# Editing a minibinder against an AsnC family transcriptional regulator

The surface covered by this binder centres on an exposed β-strand of the target, with arginines toward one end, hydrophobic side chains toward the other and a helix alongside. The target is an AsnC family transcriptional regulator from Marinovum, possibly a single domain of it, and the binder has 87 residues.

Target sequence: MTTCVFVQLRCKPGTTYKVAEEIVLREIHSELYSTSGDFDLMLKLYIPESEDVGKYINDHLLDIAGIERSRTTLTFKAF

Starting binder sequence: HIELDVTVTIRNDGDIPLQLLSVTAFDLRDLNPDREPPGAVRVPGAPIEPRGTWTRTMRVRAEGRDVAVVIDFEPPFSPYEIDVDIN

Co-folded model of the target and the binder:
Amino acid sequence: MTTCVFVQLRCKPGTTYKVAEEIVLREIHSELYSTSGDFDLMLKLYIPESEDVGKYINDHLLDIAGIERSRTTLTFKAF
Amino acid sequence: HIELDVTVTIRNDGDIPLQLLSVTAFDLRDLNPDREPPGAVRVPGAPIEPRGTWTRTMRVRAEGRDVAVVIDFEPPFSPYEIDVDIN
């Protein structure tokens, strides 16, 4: 079973494409969207229930250069 | 509707302060990527010292036990663990 999590990222000006490209290369996302407003990217992730959500996100996503803010939405009882 | 006590605990597993901006909880049925629901309970965060923990309980009004929890961080990032208890 997996946990469904949404992550929104705000990127340093000029870095959004590079951040998105790295996410694609890592193949960790179910969906990846470019967005407008306070955030530049939105990801949908399915995280194995055997994994700690915060550790998983930090280890697989947040070490990418260019990220200025991370908003994680945890859902309890997936669809 | 029912009222839920949503307790969020965040542990900073890293060596630098973790910059927690806010934590928000609300009824999962109200999830909207464009805006925070009117009934959401938002609490301010604080820097979490290395190996430290941050804990808050939010009383959330919901139609059932399905909850969304939103966590905002800014750099520098640090590995963290999160536990959510819904009562």

All structures and binding outcomes here are computational estimates, and none has been measured. In the starting model, the binder's fifth strand pairs with the target strand through backbone hydrogen bonds to target S70, T72, L74 and F76. Each round edits the best design so far and is compared with it.

## Round 1: P33L and E81R

Binder P33, in a loop, rests against target M42. Binder E81, in the sixth strand, lies against target D52, bringing like charges together. The two edits presumably make the binder superior to the starting design, and both are carried forward.

L33 reaches target F6 and T73 as well as M42, and its backbone hydrogen-bonds to target Q8. R81 still touches D52. Broader hydrophobic contact and relief of charge repulsion are both plausible causes.

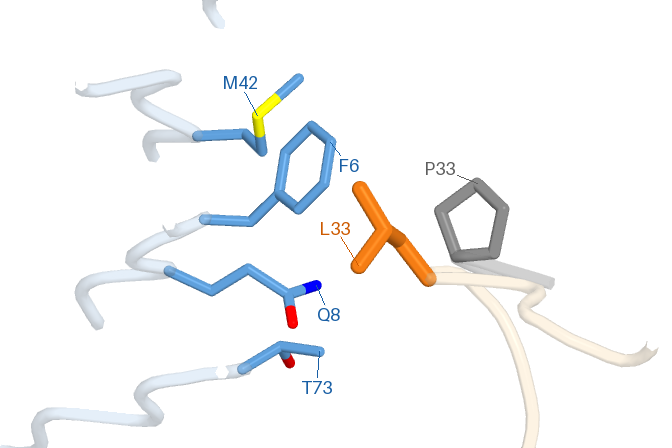
P33L beside target F6, Q8, M42 and T73, with the old side chain gray, the new one orange and target residues blue. Throughout, dashed lines are the polar contacts of just the one model drawn; a bond that most other predictions lack is treated as absent in the text.

## Round 2: L31M

Binder L31, in the same loop, touches target F6. The predicted effect of methionine on binding is neutral, so leucine stays. M31 makes the same contact, suggesting that either greasy side chain suits this aromatic ring.

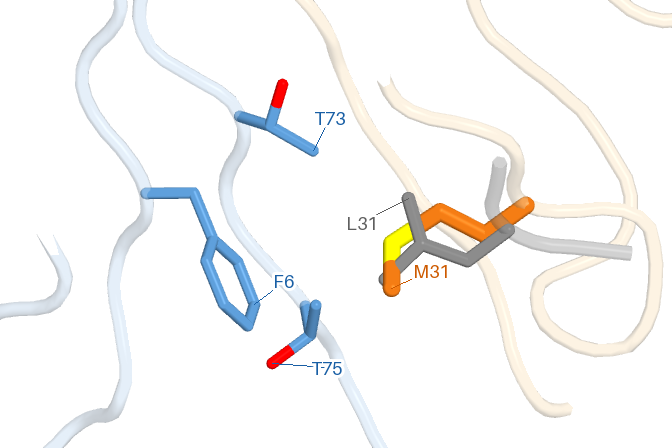
L31M with target F6, T73 and T75.

## Round 3: V69F and R81H

Binder V69, in the pairing strand, bonds to the backbone of target L74 and leans on target F76. Binder R81 touches target D52. In the model, the pair seems binding-neutral and is set aside.

F69 keeps valine's contacts, and H81 hydrogen-bonds to D52. However, binder I71 loses target L74 and binder I86 loses target F76, so gains and losses may cancel.

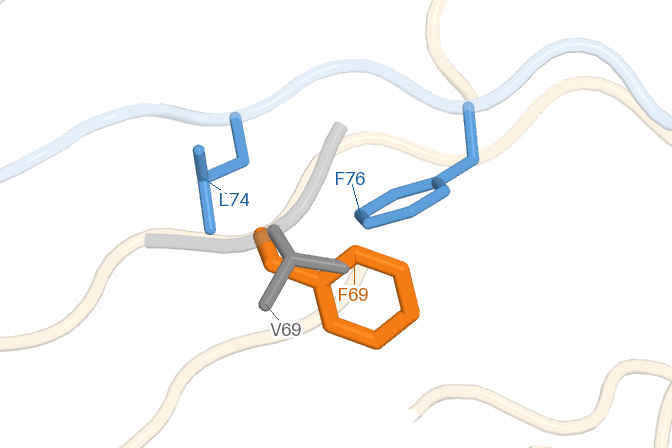
V69F with target L74 and F76.

## Round 4: L33H

Binder L33 touches target F6, M42 and T73 and bonds to target Q8. Relative to the best design so far, histidine is likely neutral for binding, and leucine remains.

H33 keeps all but T73, while binder I71 slips off target L74. Perhaps what matters is reaching F6 and offering a backbone NH, which leucine and histidine have and proline lacks.

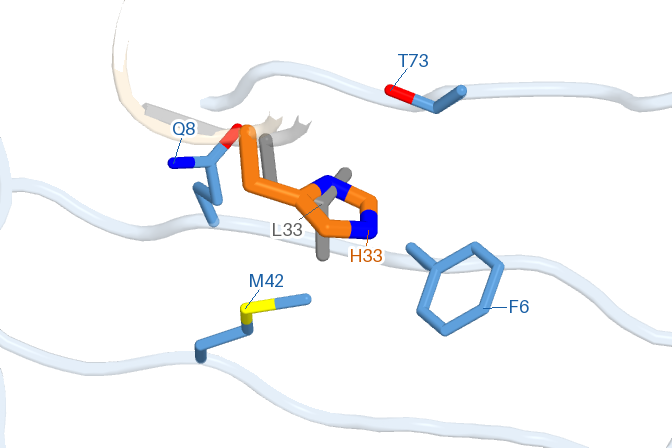
L33H with target F6, Q8, M42 and T73.

## Round 5: L21F, A68F, F73L and F77Y

Binder L21, in the second strand, touches target R69. In the pairing strand, A68 grazes target T73 and L74, and F73 bonds to the backbone of target S70. Binder F77, in a loop, nestles against target L62, I67 and S70. These edits presumably leave the binder inferior to the best design so far, and they are dropped.

F21 and L73 keep their contacts, F68 reaches target T73 and T75, and Y77 adds a hydrogen bond to the S70 backbone. Binder I82 gains target F76, while L33 loses T73. The contacts do not explain the decline, though a hydroxyl may be costly beside hydrophobic L62 and I67.

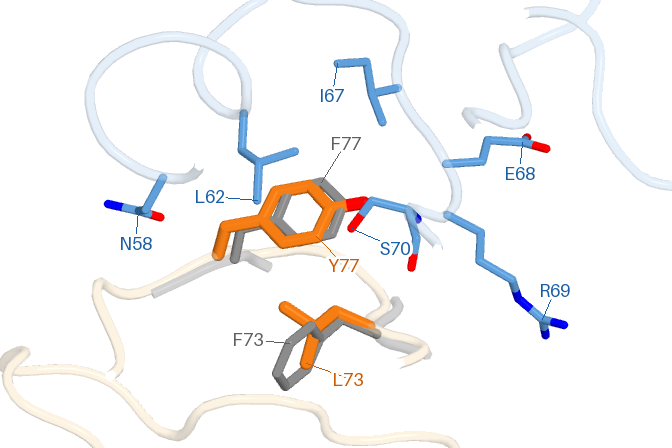
F77Y and F73L with target N58, L62, I67, E68, R69 and S70.

## Round 6: V69P and R81I

Binder V69 pairs with target L74 and touches target F76, while R81 sits against target D52. The computed effect on binding is detrimental, and neither edit is kept.

P69 retains a backbone bond to L74 and touches both L74 and F76. I81 still meets D52, but binder L33 loses target T73. Proline may strain the pairing strand, and isoleucine offers aspartate no polar partner. Either could be responsible.

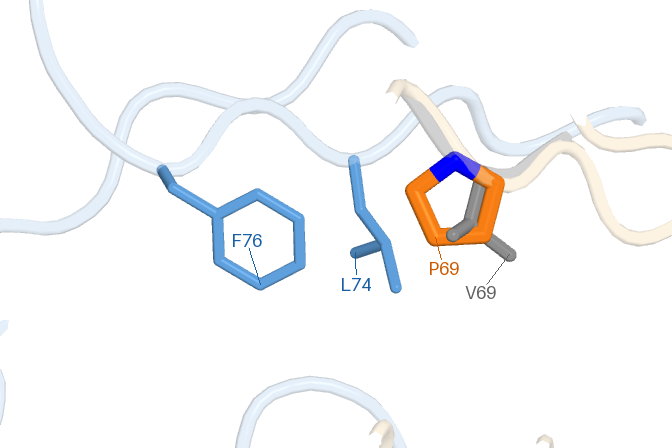
V69P with target L74 and F76.

## Round 7: F77S, S78L, P79N and I82Q

Binder F77 covers target L62, I67 and S70. In the same loop, S78 brushes target N58 and P79 rests on it, while I82 in the sixth strand touches target L74. The set seems to hurt predicted binding and is discarded.

L78 touches N58 and bonds to it through its backbone, but S77, N79 and Q82 make only glancing contacts. Binder F73 loses its bond to S70, and I71 loses L74. Stripping away hydrophobic side chains probably loosens this edge of the interface.

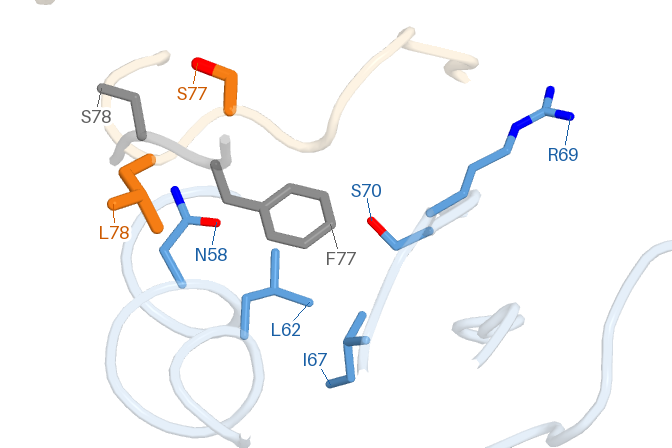
F77S and S78L with target N58, L62, I67, R69 and S70.

## Round 8: L28M, F73W, E74A and F77L

Binder L28, in a loop, touches target T75 and K77. Binder F73 pairs with target S70, E74 skims target E68 and R69, and F77 covers target L62, I67 and S70. The combination is likely detrimental to binding, so the best design so far stands.

M28 keeps only T75, W73 preserves the backbone bond, A74 makes no lasting contact and L77 keeps only L62. Binder I71 also loses target L74. Leucine may be too small to replace the ring at 77, although the other edits could share the blame.

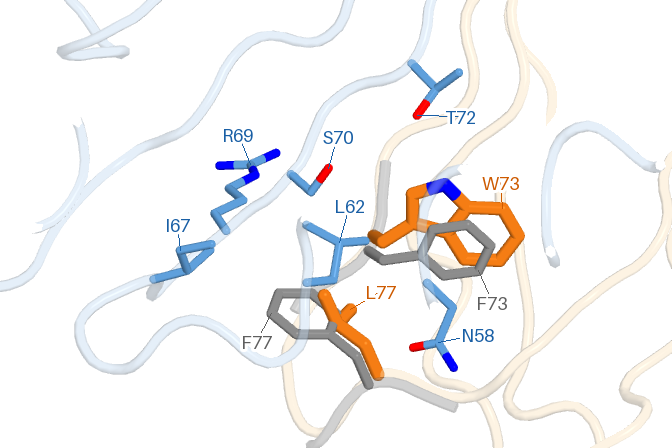
F77L and F73W with target N58, L62, I67, R69, S70 and T72.

## Round 9: P79N

Binder P79 rests on N58 in the target's helix. Asparagine presumably leaves binding on par with the best design so far, and proline stays. N79 trades that contact for a hydrogen bond to N58, apparently an even exchange. This points to the other edits as the trouble in round 7.

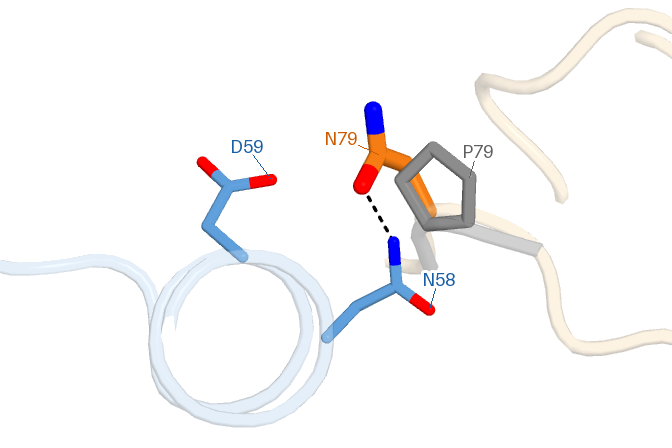
P79N with target N58 and D59.

## Round 10: T24V, R61P, F73Q and P75R

Binder T24 and R61, in the second and fourth strands, make no persistent contact with the target. Binder F73 pairs with target S70, and loop residue P75 touches target E68. The predicted effect on binding is favorable, and all four edits are carried forward.

V24 and P61 stay clear of the target, Q73 keeps the backbone bond, and binder D72 loses close contact with target R71. R75 still touches E68 and adds a backbone hydrogen bond to it. Replacing proline plausibly extends the strand pairing and puts a positive charge near an acid, but this edit is not tested alone.

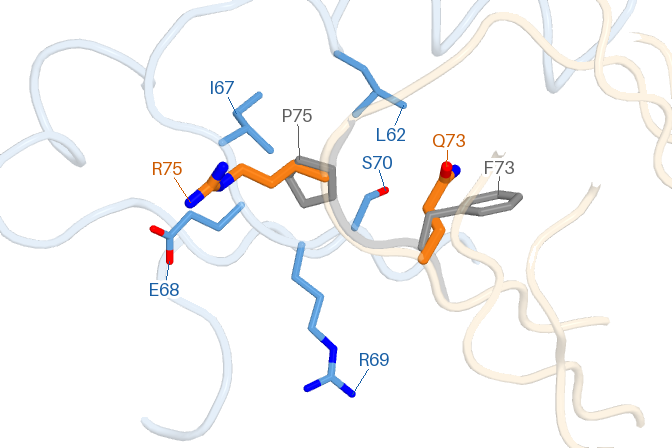
P75R and F73Q with target L62, I67, E68, R69 and S70.

## Round 11: V70T and Q73F

In the pairing strand, binder V70 touches target R71 and T73, and Q73 bonds to target S70. The edits seem binding-neutral in the prediction and are not adopted.

T70 keeps R71 and hydrogen-bonds to T73, which binder L33 no longer touches. F73 keeps the S70 bond, suggesting that position 73 works mainly through its backbone.

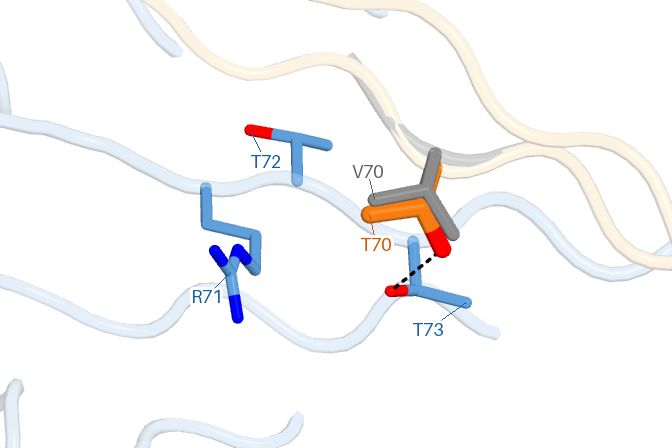
V70T with target R71, T72 and T73.

## Round 12: Y80H

Binder Y80, in the sixth strand, lies against target G54 and bonds to the backbone of target K55. Histidine is likely beneficial for binding relative to the best design so far, and it is carried forward.

H80 keeps both contacts. Binder I82 shifts from target L74 to G54, and binder D72 regains close contact with target R71. The smaller ring may settle more easily against the helix, though the contacts give no clear explanation.

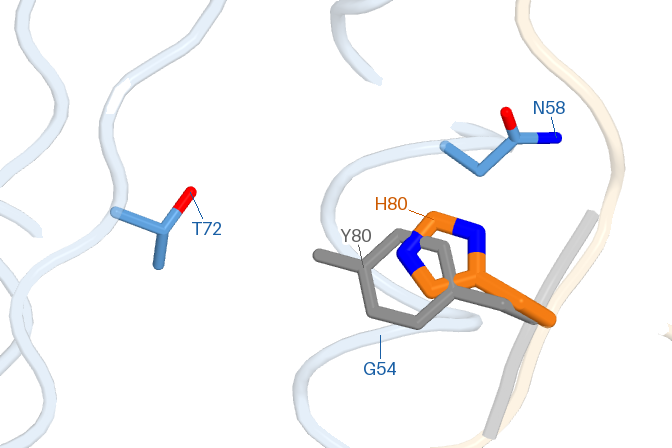
Y80H with target G54, N58 and T72.

## Round 13: L21M and R81K

Binder L21 touches target R69, and binder R81 touches target D52. The edited binder is presumably on par with the best design so far, which is retained.

M21 drifts off R69 as binder E74 moves against it, and binder D72 loses close contact with target R71. K81 stays on D52, probably serving as well as arginine because it keeps the charge.

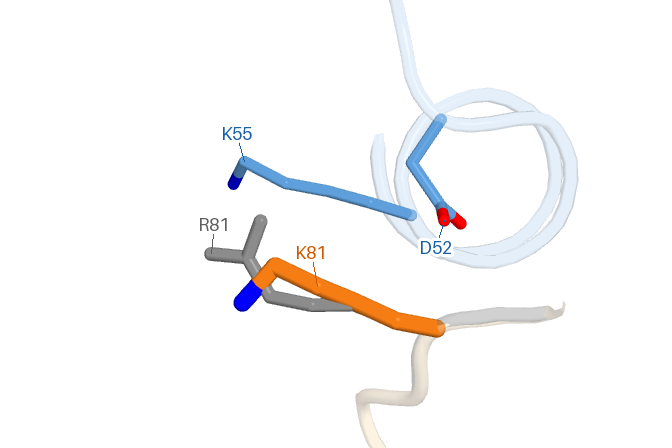
R81K with target D52 and K55.

## Round 14: D72W and I86M

Binder D72, in the pairing strand, forms salt bridges with target R69 and R71. Binder I86, in the sixth strand, touches target F76. The computed effect on binding is severely detrimental, and both edits are rejected.

W72 lies against target F39 and R71 but cannot form salt bridges, and a new one between binder E74 and R69 apparently fails to compensate. Since M86 still touches F76, losing the acid between the arginines is the likelier cause.

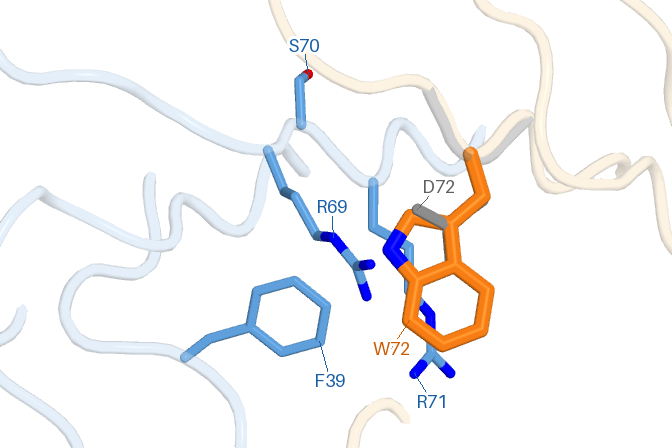
D72W with target F39, R69, S70 and R71.

## Round 15: D66N

Binder D66, in a loop, touches target K77 and hydrogen-bonds to the backbone of target A78. Asparagine seems neutral for modelled binding, so aspartate stays. N66 keeps both contacts, implying that this position needs no negative charge despite the nearby lysine.

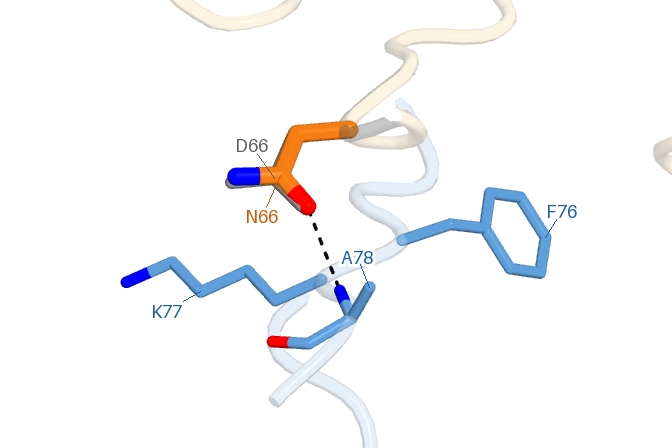
D66N with target F76, K77 and A78.

## Round 16: L21M

Binder L21 touches target R69. On its own, methionine is likely neutral for binding, and leucine is kept. M21 again leaves R69, so that contact appears dispensable.

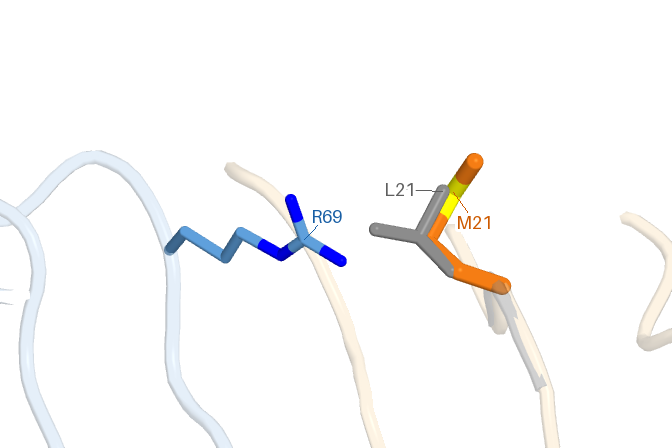
L21M with target R69.

## The resulting design

The best design overall comes from round 12 and carries T24V, P33L, R61P, F73Q, P75R, Y80H and E81R. It is predicted to bind far better than the starting design. Its interface is modelled with confidence and includes a salt bridge between binder R75 and target E68.

Final binder sequence: HIELDVTVTIRNDGDIPLQLLSVVAFDLRDLNLDREPPGAVRVPGAPIEPRGTWTRTMRVPAEGRDVAVVIDQERPFSPHRIDVDIN

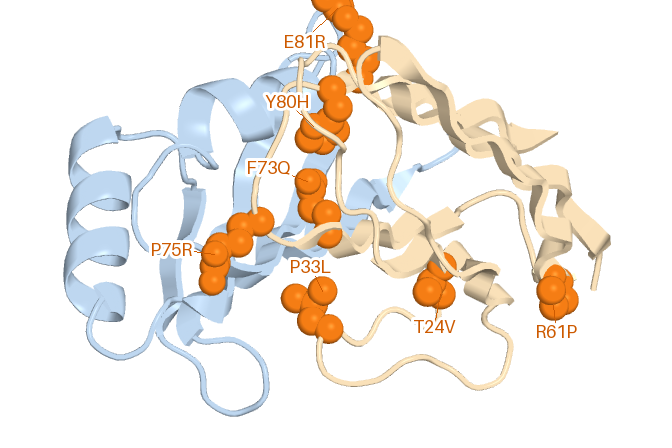
The final complex, with the target pale blue, the binder pale orange and side chains that differ from the start as orange spheres.

## What this target wants from a binder

The predictions favor continuous backbone pairing with target E68 through F76, supplied by binder positions 67, 69, 71, 73 and 75. They also favor complementary charges: aspartate at binder 72 between target R69 and R71, arginine at 75 beside target E68, and arginine, lysine or histidine at 81 beside target D52.

Around this strand, the favored binder has phenylalanine at 77 against target L62 and I67, and hydrophobic residues at 69, 84 and 86 around target F76. Leucine or histidine at 33 reaches target F6 and M42, and histidine is preferred to tyrosine at 80. Binder positions 21, 31, 66 and 79 tolerate the replacements tried singly.

The predictions argue against replacing binder D72 with a bulky neutral residue, giving up F77, placing proline in the pairing strand or facing target D52 with an acid. Each of these warnings rests on edits made in groups, so the blame is inferred.